Target, a fungal Arf GTPase activating protein: MSNKELTKQEITDVFKKLKAARRENKACFDCGAKNPTWSSVTFGVYLCLDCSAVHRNMGVHITFESNRSVVLDSWTVDQLRIMKVSGNANAAEWFRAHGTGNYKDAKAKYTSSAGVKYRVRIKRLCVGVS

Starting binder, a nanobody numbered sequentially along its chain: QVQLQESGGGLVQPGGSLRLSCAASGFTFSSYAMRWYRQAPGEEREFVAFIHSSGSLINYADSVKGRFTISRDNGKNTLYLQMNSLKPEDTAVYFCVATFGIYDRSWGQGTQVTVSS

Backbone model:
């Protein structure tokens, strides 16, 4: 897929539209804190700074590129497509349907069968986004 | 199995203090944000306080700012709420809440706080 980088203004406009379209993207996927400024590109979810740090510490099997600042980092078109097809609501519905119940820790949730399958699903869905 | 058990509620005079505790088990307490909610009779549950898993981000409802302090001891798997300068309006059942995701929360059974002269 394309590794084309977008300008800061283009990135800002994309995230503004994504958050306006889905209110769930205005809260941290893990803790519910308002106005997340980070994301996991691996799962296409929005995270507060503190939860982004927790994801970073889960290890390399989550991916070394999973955490990106919405505000400060560069973004490729392929990465933004992940955020478009996923988002907090779609991820939450997936985990509810395929891995519901309390996980004993965050690592268990994201490395579970549900988590692995979701990463494959959202990459497959990106083929349909132009 | 997630278990949240609140304690420390009771009857107190206006201006008094109480400290609530919530013992948590069945999950990795240090990984998850915790909240206190309260519910007065005939009313909806109301947010009181939030503390991130790291302890570094804390938020309060405007009605309790400066009077209530949320804290956690990750070594003891315990959440706390120090309630000072209590008012009759603080009378409610207080619930400990663990957050596992935007739609995934577990609630304790609650502890009664009654502020009356």

The site centres on the target's Cys28 to Ala33 loop. Around it lie Asp50 and Cys51, the helical residues Glu24, Asn88 and Ala92, and a second loop from Tyr103 to Asp105. All structures here are modelled, and every binding outcome is a prediction drawn from them rather than a measurement.

Mutations are always in the binder. Each trial is compared with the parent sequence, the best design so far, and only an improvement is carried forward.

## Trial 1: positions 32 and 103

Isoleucine goes in place of Tyr32 in CDR1, and arginine in place of Tyr103 in CDR3. Tyr32 rests against the target's Lys104 and Asp105, hydrogen bonding to the latter's backbone; the binder's Tyr103 contacts Ala92 and hydrogen bonds to Glu24. The complex is predicted to bind far less tightly than the parent's. No reliable pose emerges. Isoleucine lacks tyrosine's ring and hydroxyl, which may matter, but either mutation could be responsible.

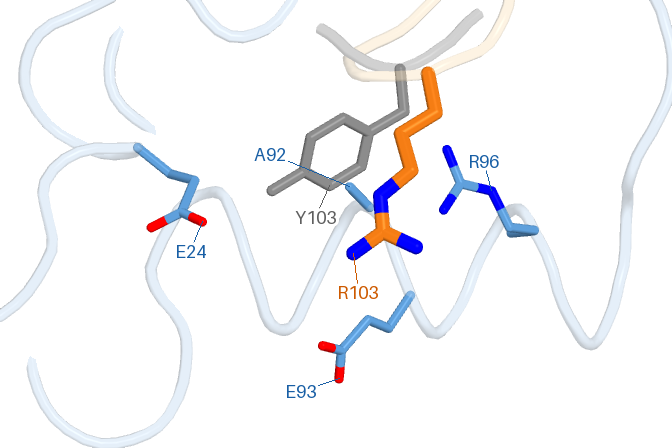
Arginine in place of binder Tyr103, overlaid on the parent's pose near target Glu24, Ala92 and Arg96, with the old side chain gray, the new one orange and target residues blue. Dashes in these pictures mark polar contacts in a single prediction; a bond that most other predictions lack is treated as absent in the text.

## Trial 2: position 56

Glycine goes in place of Ser56, a CDR2 residue that hydrogen bonds to the target's Asp50. The variant shows reduced predicted binding. Its placement is uncertain; losing the hydroxyl and loosening the loop are both plausible causes.

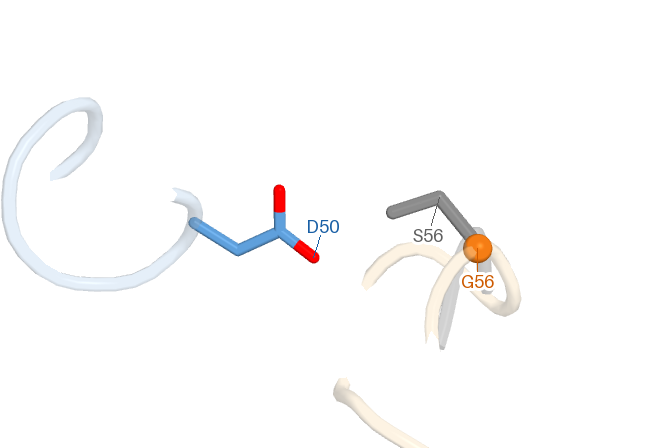
Glycine in place of Ser56, beside target Asp50.

## Trial 3: positions 100 and 103

CDR3 takes isoleucine in place of Phe100, which grazes the target's Asp30 and Lys109, and aspartate in place of Tyr103, the partner of target Glu24. Together they give a severely compromised predicted affinity. The model settles on no clear arrangement. Aspartate could repel Glu24, though the pair cannot establish that.

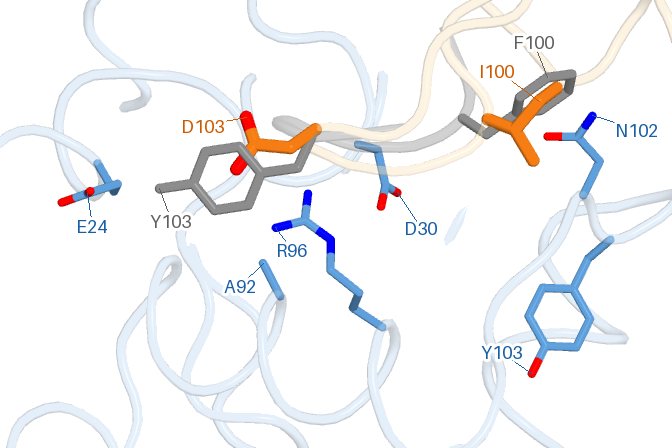
Isoleucine at 100 and aspartate at 103, overlaid on the parent's pose near target Glu24, Asp30, Ala92 and Tyr103.

## Trial 4: positions 50 and 99

Asparagine goes in place of Phe50 in CDR2, and alanine in place of Thr99 in CDR3. Both original residues lie against the target's Cys31, and Phe50 also reaches Ala33. Predicted affinity for the target: much worse. There is no dependable pose, but both side chains shrink, probably leaving Cys31 poorly covered.

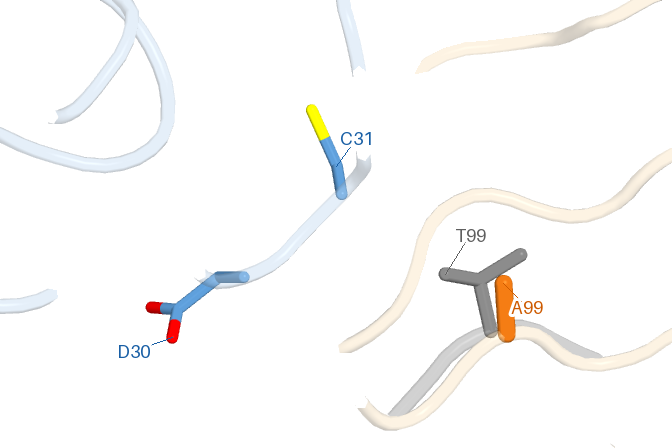
Alanine in place of Thr99, overlaid on the parent's pose beside target Asp30 and Cys31.

## Trial 5: positions 32 and 54

Arginine goes in place of Tyr32, which meets the target's Lys104 and Asp105, and glycine in place of Ser54, which brushes Asp50 from CDR2. The modelled interface is plausibly far less stable. Its geometry is unresolved. A flexible cation may be a poor substitute for a ring beside Lys104, and glycine may also slacken CDR2.

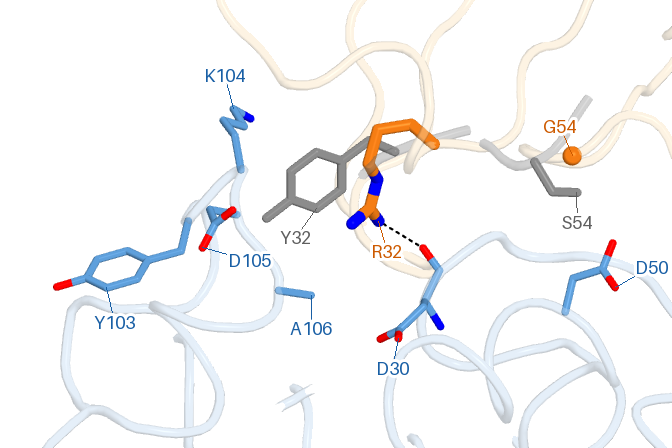
Arginine at 32 and glycine at 54, with target Asp50, Lys104 and Asp105.

## Trial 6: positions 28 and 103

Alanine goes in place of Thr28, a CDR1 residue hydrogen bonded to the target's Lys104 backbone, and isoleucine in place of Tyr103, which lies on target Glu24 and Ala92. This complex is expected to be much weaker than the parent's. It has no trustworthy pose. Both mutations remove a hydroxyl, but their costs cannot be separated.

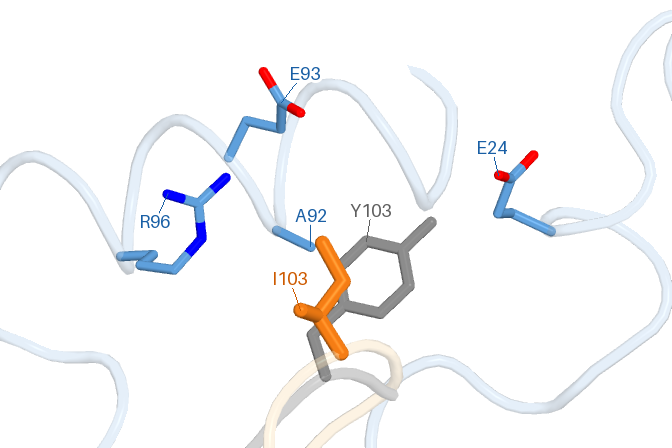
Isoleucine in place of binder Tyr103, near target Glu24, Ala92, Glu93 and Arg96.

## Trial 7: position 100

Isoleucine goes in place of Phe100 alone, a residue only lightly touching the target's Asp30 and Lys109. The variant shows sharply reduced predicted binding. No convincing pose forms, and such faint contacts do not explain the loss; the ring may support CDR3's shape. This mutation could by itself account for trial 3.

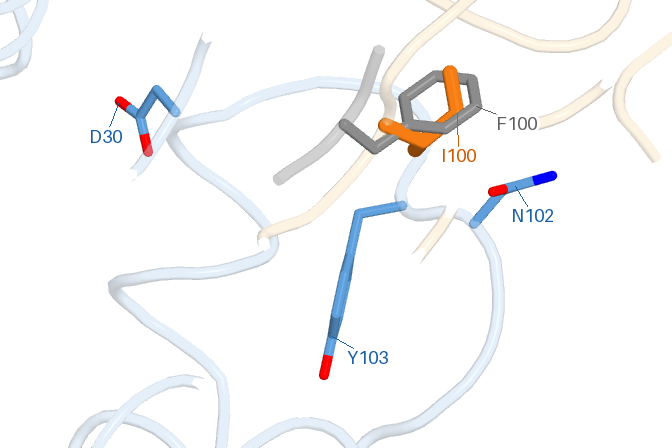
Isoleucine in place of Phe100, overlaid on the parent's pose near target Asp30, Asn102 and Tyr103.

## Trial 8: positions 26 and 32

CDR1 takes proline in place of Gly26, which skims the target's Lys104, and valine in place of Tyr32, which contacts Lys104 and Asp105. Introduced into the binder, these compromise predicted affinity. The binding mode is unclear. Valine cannot match tyrosine's reach, and proline may distort the loop's entrance.

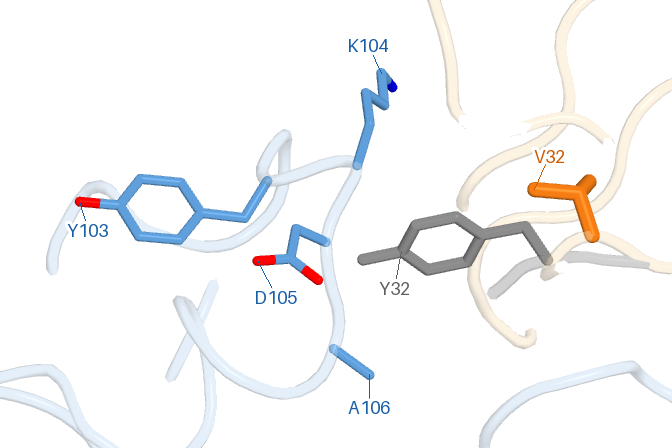
Valine in place of Tyr32, beside target Tyr103, Lys104 and Asp105.

## Trial 9: positions 52 and 103

Isoleucine goes in place of His52, which sits against the target's Cys31, Asp50 and Cys51, and lysine in place of Tyr103, which bonds to target Glu24. Computed affinity falls steeply. The model cannot place the binder with confidence. Histidine's flat, polar ring may suit a patch mixing sulfur and carboxylate better than isoleucine does, though lysine may contribute to the loss.

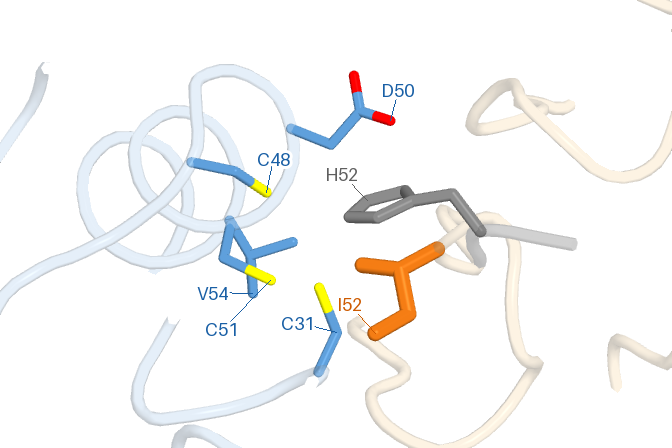
Isoleucine in place of His52, among target Cys31, Cys48, Asp50 and Cys51.

## Trial 10: positions 57 and 99

Lysine goes in place of Leu57, a CDR2 residue at the fringe of target Ala33 and Asp50, and phenylalanine in place of Thr99, which contacts Cys31. The modelled interface is plausibly more stable, and this variant becomes the parent sequence.

Phe99 spreads across the target's Asp30, Cys31 and Gly32, while Lys57 only grazes Ala33, Lys34 and Asp50. The binder's Ile102 loses its backbone hydrogen bond to target Phe29. Broader coverage of the loop is the likelier source of the gain, since glycine leaves room for a ring, but neither mutation is tested alone.

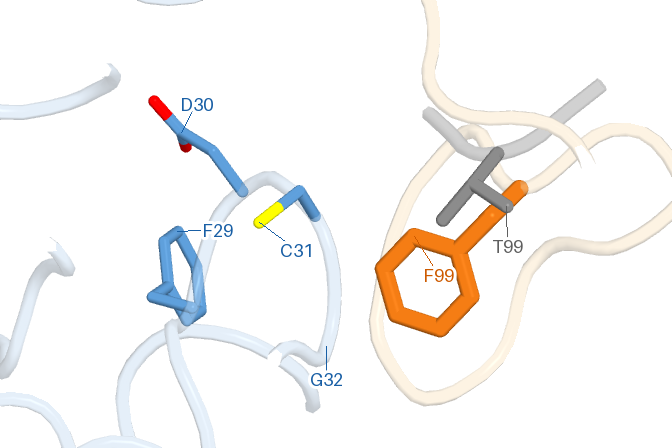
Phenylalanine in place of Thr99, with target Phe29 to Gly32.

## Trial 11: positions 52 and 102

Alanine goes in place of His52, the neighbour of target Cys31, Asp50 and Cys51, and leucine in place of Ile102, which nestles against Glu24, Phe29 and Asn88. The complex is predicted to bind far less tightly than the new parent's. No firm pose results. Alanine probably leaves a gap, and leucine, which branches farther from the backbone, may fit less well.

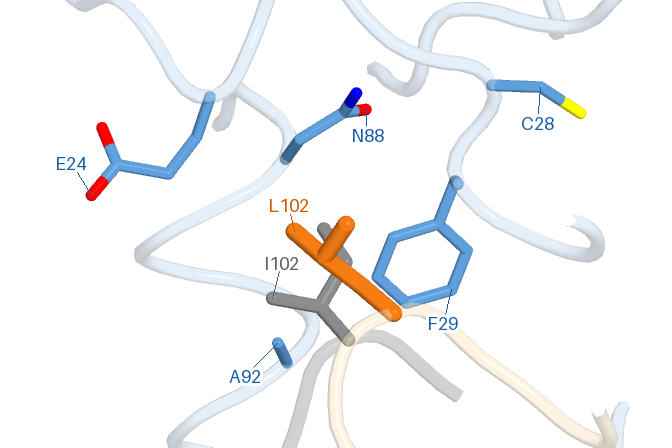
Leucine in place of Ile102, near target Glu24, Phe29, Asn88 and Ala92.

## Trial 12: positions 27 and 104

Tyrosine goes in place of Phe27, which has marginal contact with the target's Lys104, and lysine in place of Asp104, a CDR3 residue that now touches and hydrogen bonds to the target's Tyr103. The variant shows greatly reduced predicted binding. Its pose is unreliable. Lysine cannot accept a hydrogen bond as aspartate does, though the added hydroxyl at 27 might also disturb CDR1.

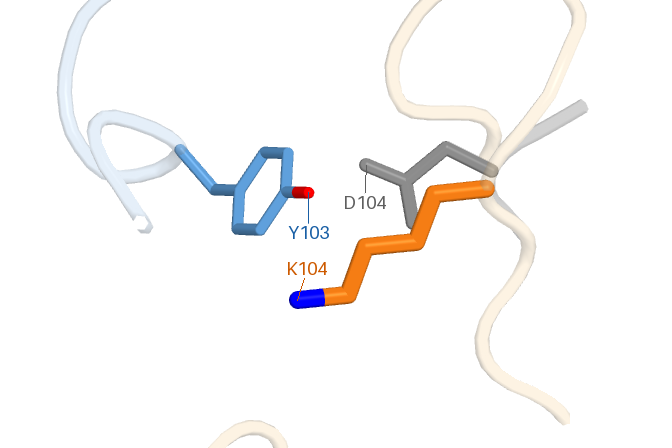
Lysine in place of binder Asp104, overlaid on the parent's pose beside target Tyr103.

## Trial 13: positions 35 and 104

Threonine goes in place of Arg35, which hydrogen bonds to the backbone of target Cys31 and Gly32, and serine in place of Asp104, the partner of target Tyr103. The resulting affinity is predicted to be badly compromised. No well-defined complex appears. Both replacements are polar, but probably too short to preserve those bonds.

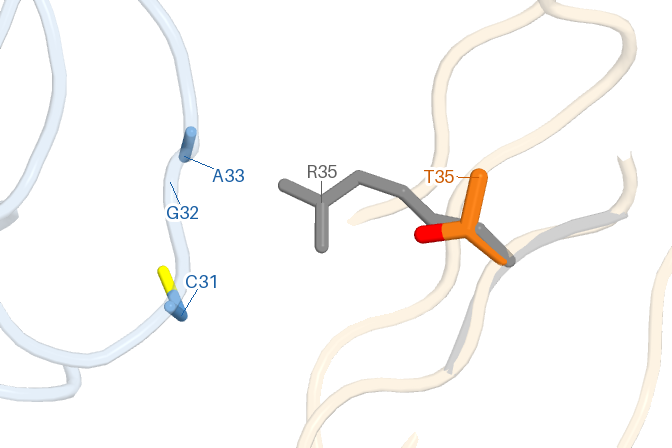
Threonine in place of Arg35, overlaid on the parent's pose near target Cys31, Gly32 and Ala33.

## Trial 14: positions 32 and 104

Asparagine goes in place of Tyr32, and glycine in place of Asp104. In this parent, Tyr32 leans on the target's Lys104 and bonds to the backbone of its Tyr103 and Asp105, while Asp104 holds that same tyrosine. Expected affinity: far lower. The pose is again in doubt, plausibly because two attachments to one target loop disappear together.

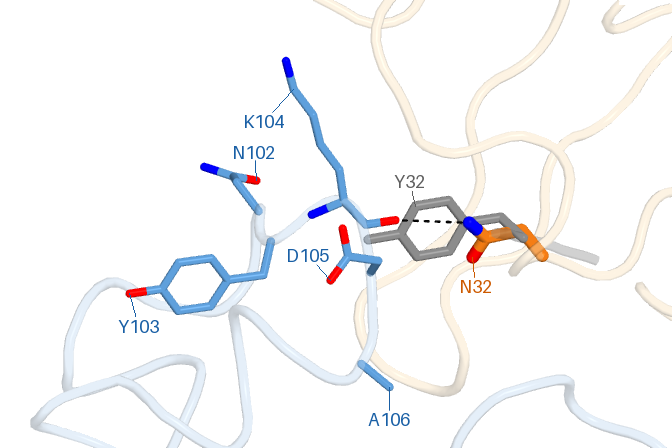
Asparagine in place of Tyr32, beside target Asn102 to Ala106.

## Trial 15: positions 53 and 102

Methionine goes in place of Ser53, a CDR2 residue without consistent target contact, and threonine in place of Ile102, which touches target Glu24, Phe29 and Asn88. The modelled interface is plausibly more stable, making this the parent sequence.

Met53 reaches the target's Cys51. Thr102 contacts Glu24, Phe29 and Ala92 and restores the backbone hydrogen bond to Phe29, while the binder's Tyr103 gains packing against Glu24 and Ala89. Methionine likely adds nonpolar coverage, and threonine keeps isoleucine's branching in a smaller, more polar form. Either could drive the gain.

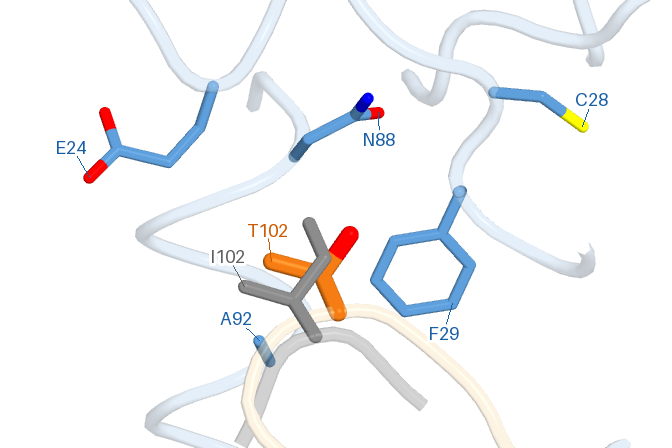
Threonine in place of Ile102, near target Glu24, Phe29, Asn88 and Ala92.

## Trial 16: position 103

Asparagine goes in place of the binder's Tyr103, which hydrogen bonds to target Glu24 and also lies against Ala89, Ala92 and Glu93. The complex is predicted to bind more tightly than the parent's, and the mutation is kept.

Asn103 only brushes Glu24 and Ala92, so its own contacts do not explain the gain. Elsewhere, the binder's Val2 and Phe27 now meet the target's Tyr103, and Thr28 forms a backbone hydrogen bond with that residue as Tyr32 loses its own. A small, neutral side chain may let the binder settle toward this loop. Earlier replacements at 103 all came with a second mutation, so they do not show that tyrosine is needed.

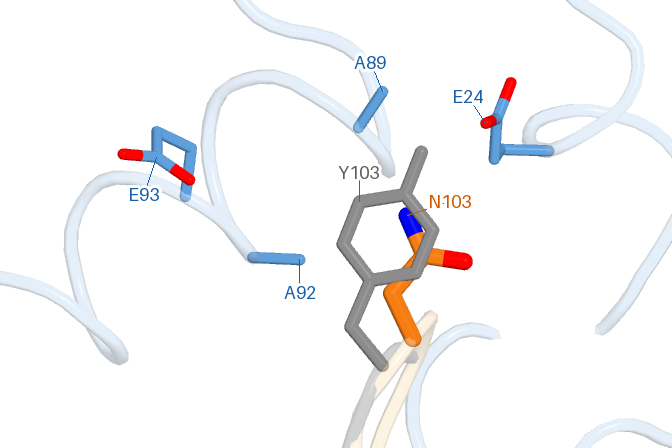
Asparagine in place of binder Tyr103, near target Glu24, Ala89, Ala92 and Glu93.

## The best design

The design from trial 16 is the best overall: QVQLQESGGGLVQPGGSLRLSCAASGFTFSSYAMRWYRQAPGEEREFVAFIHMSGSKINYADSVKGRFTISRDNGKNTLYLQMNSLKPEDTAVYFCVAFFGTNDRSWGQGTQVTVSS

It carries Met53, Lys57, Phe99, Thr102 and Asn103. Its modelled interface is confident, and its predicted binding is far better than the starting binder's.

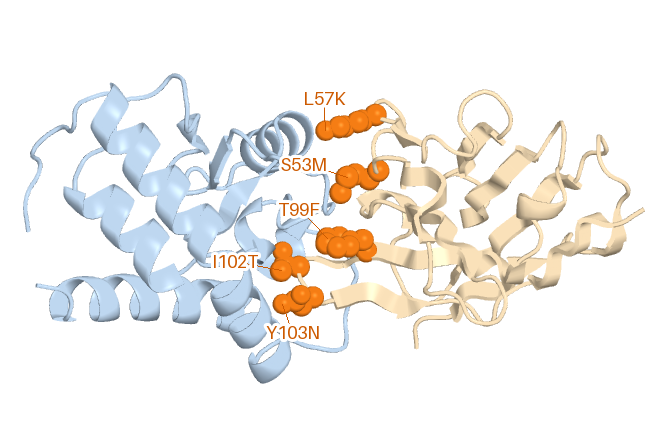
The final complex, with the target pale blue, the binder pale orange and side chains that differ from the start as orange spheres.

## What this target wants

The predictions favor enclosing the target's Cys31 and neighbouring Cys51. The binder does this with rings at 50, 52 and 99, a small Ala33 and a flexible, nonpolar Met53, while the long Arg35 donates a hydrogen bond to the Cys31 backbone. At 102 they favor a compact, branched residue whose backbone pairs with target Phe29, followed by a small, neutral asparagine at 103.

The other anchor is the target's Tyr103 to Asp105 loop. It is met by the binder's aromatic Phe27, Tyr32 and Phe100, with hydrogen bonds from Thr28 and Asp104.

The predictions argue against shrinking the residues around Cys31 or replacing Tyr32, His52 or Asp104, although that evidence comes from paired mutations. Single mutations warn more directly against isoleucine at 100 and glycine at 56, even though Ser56 has no steady target contact in the final model.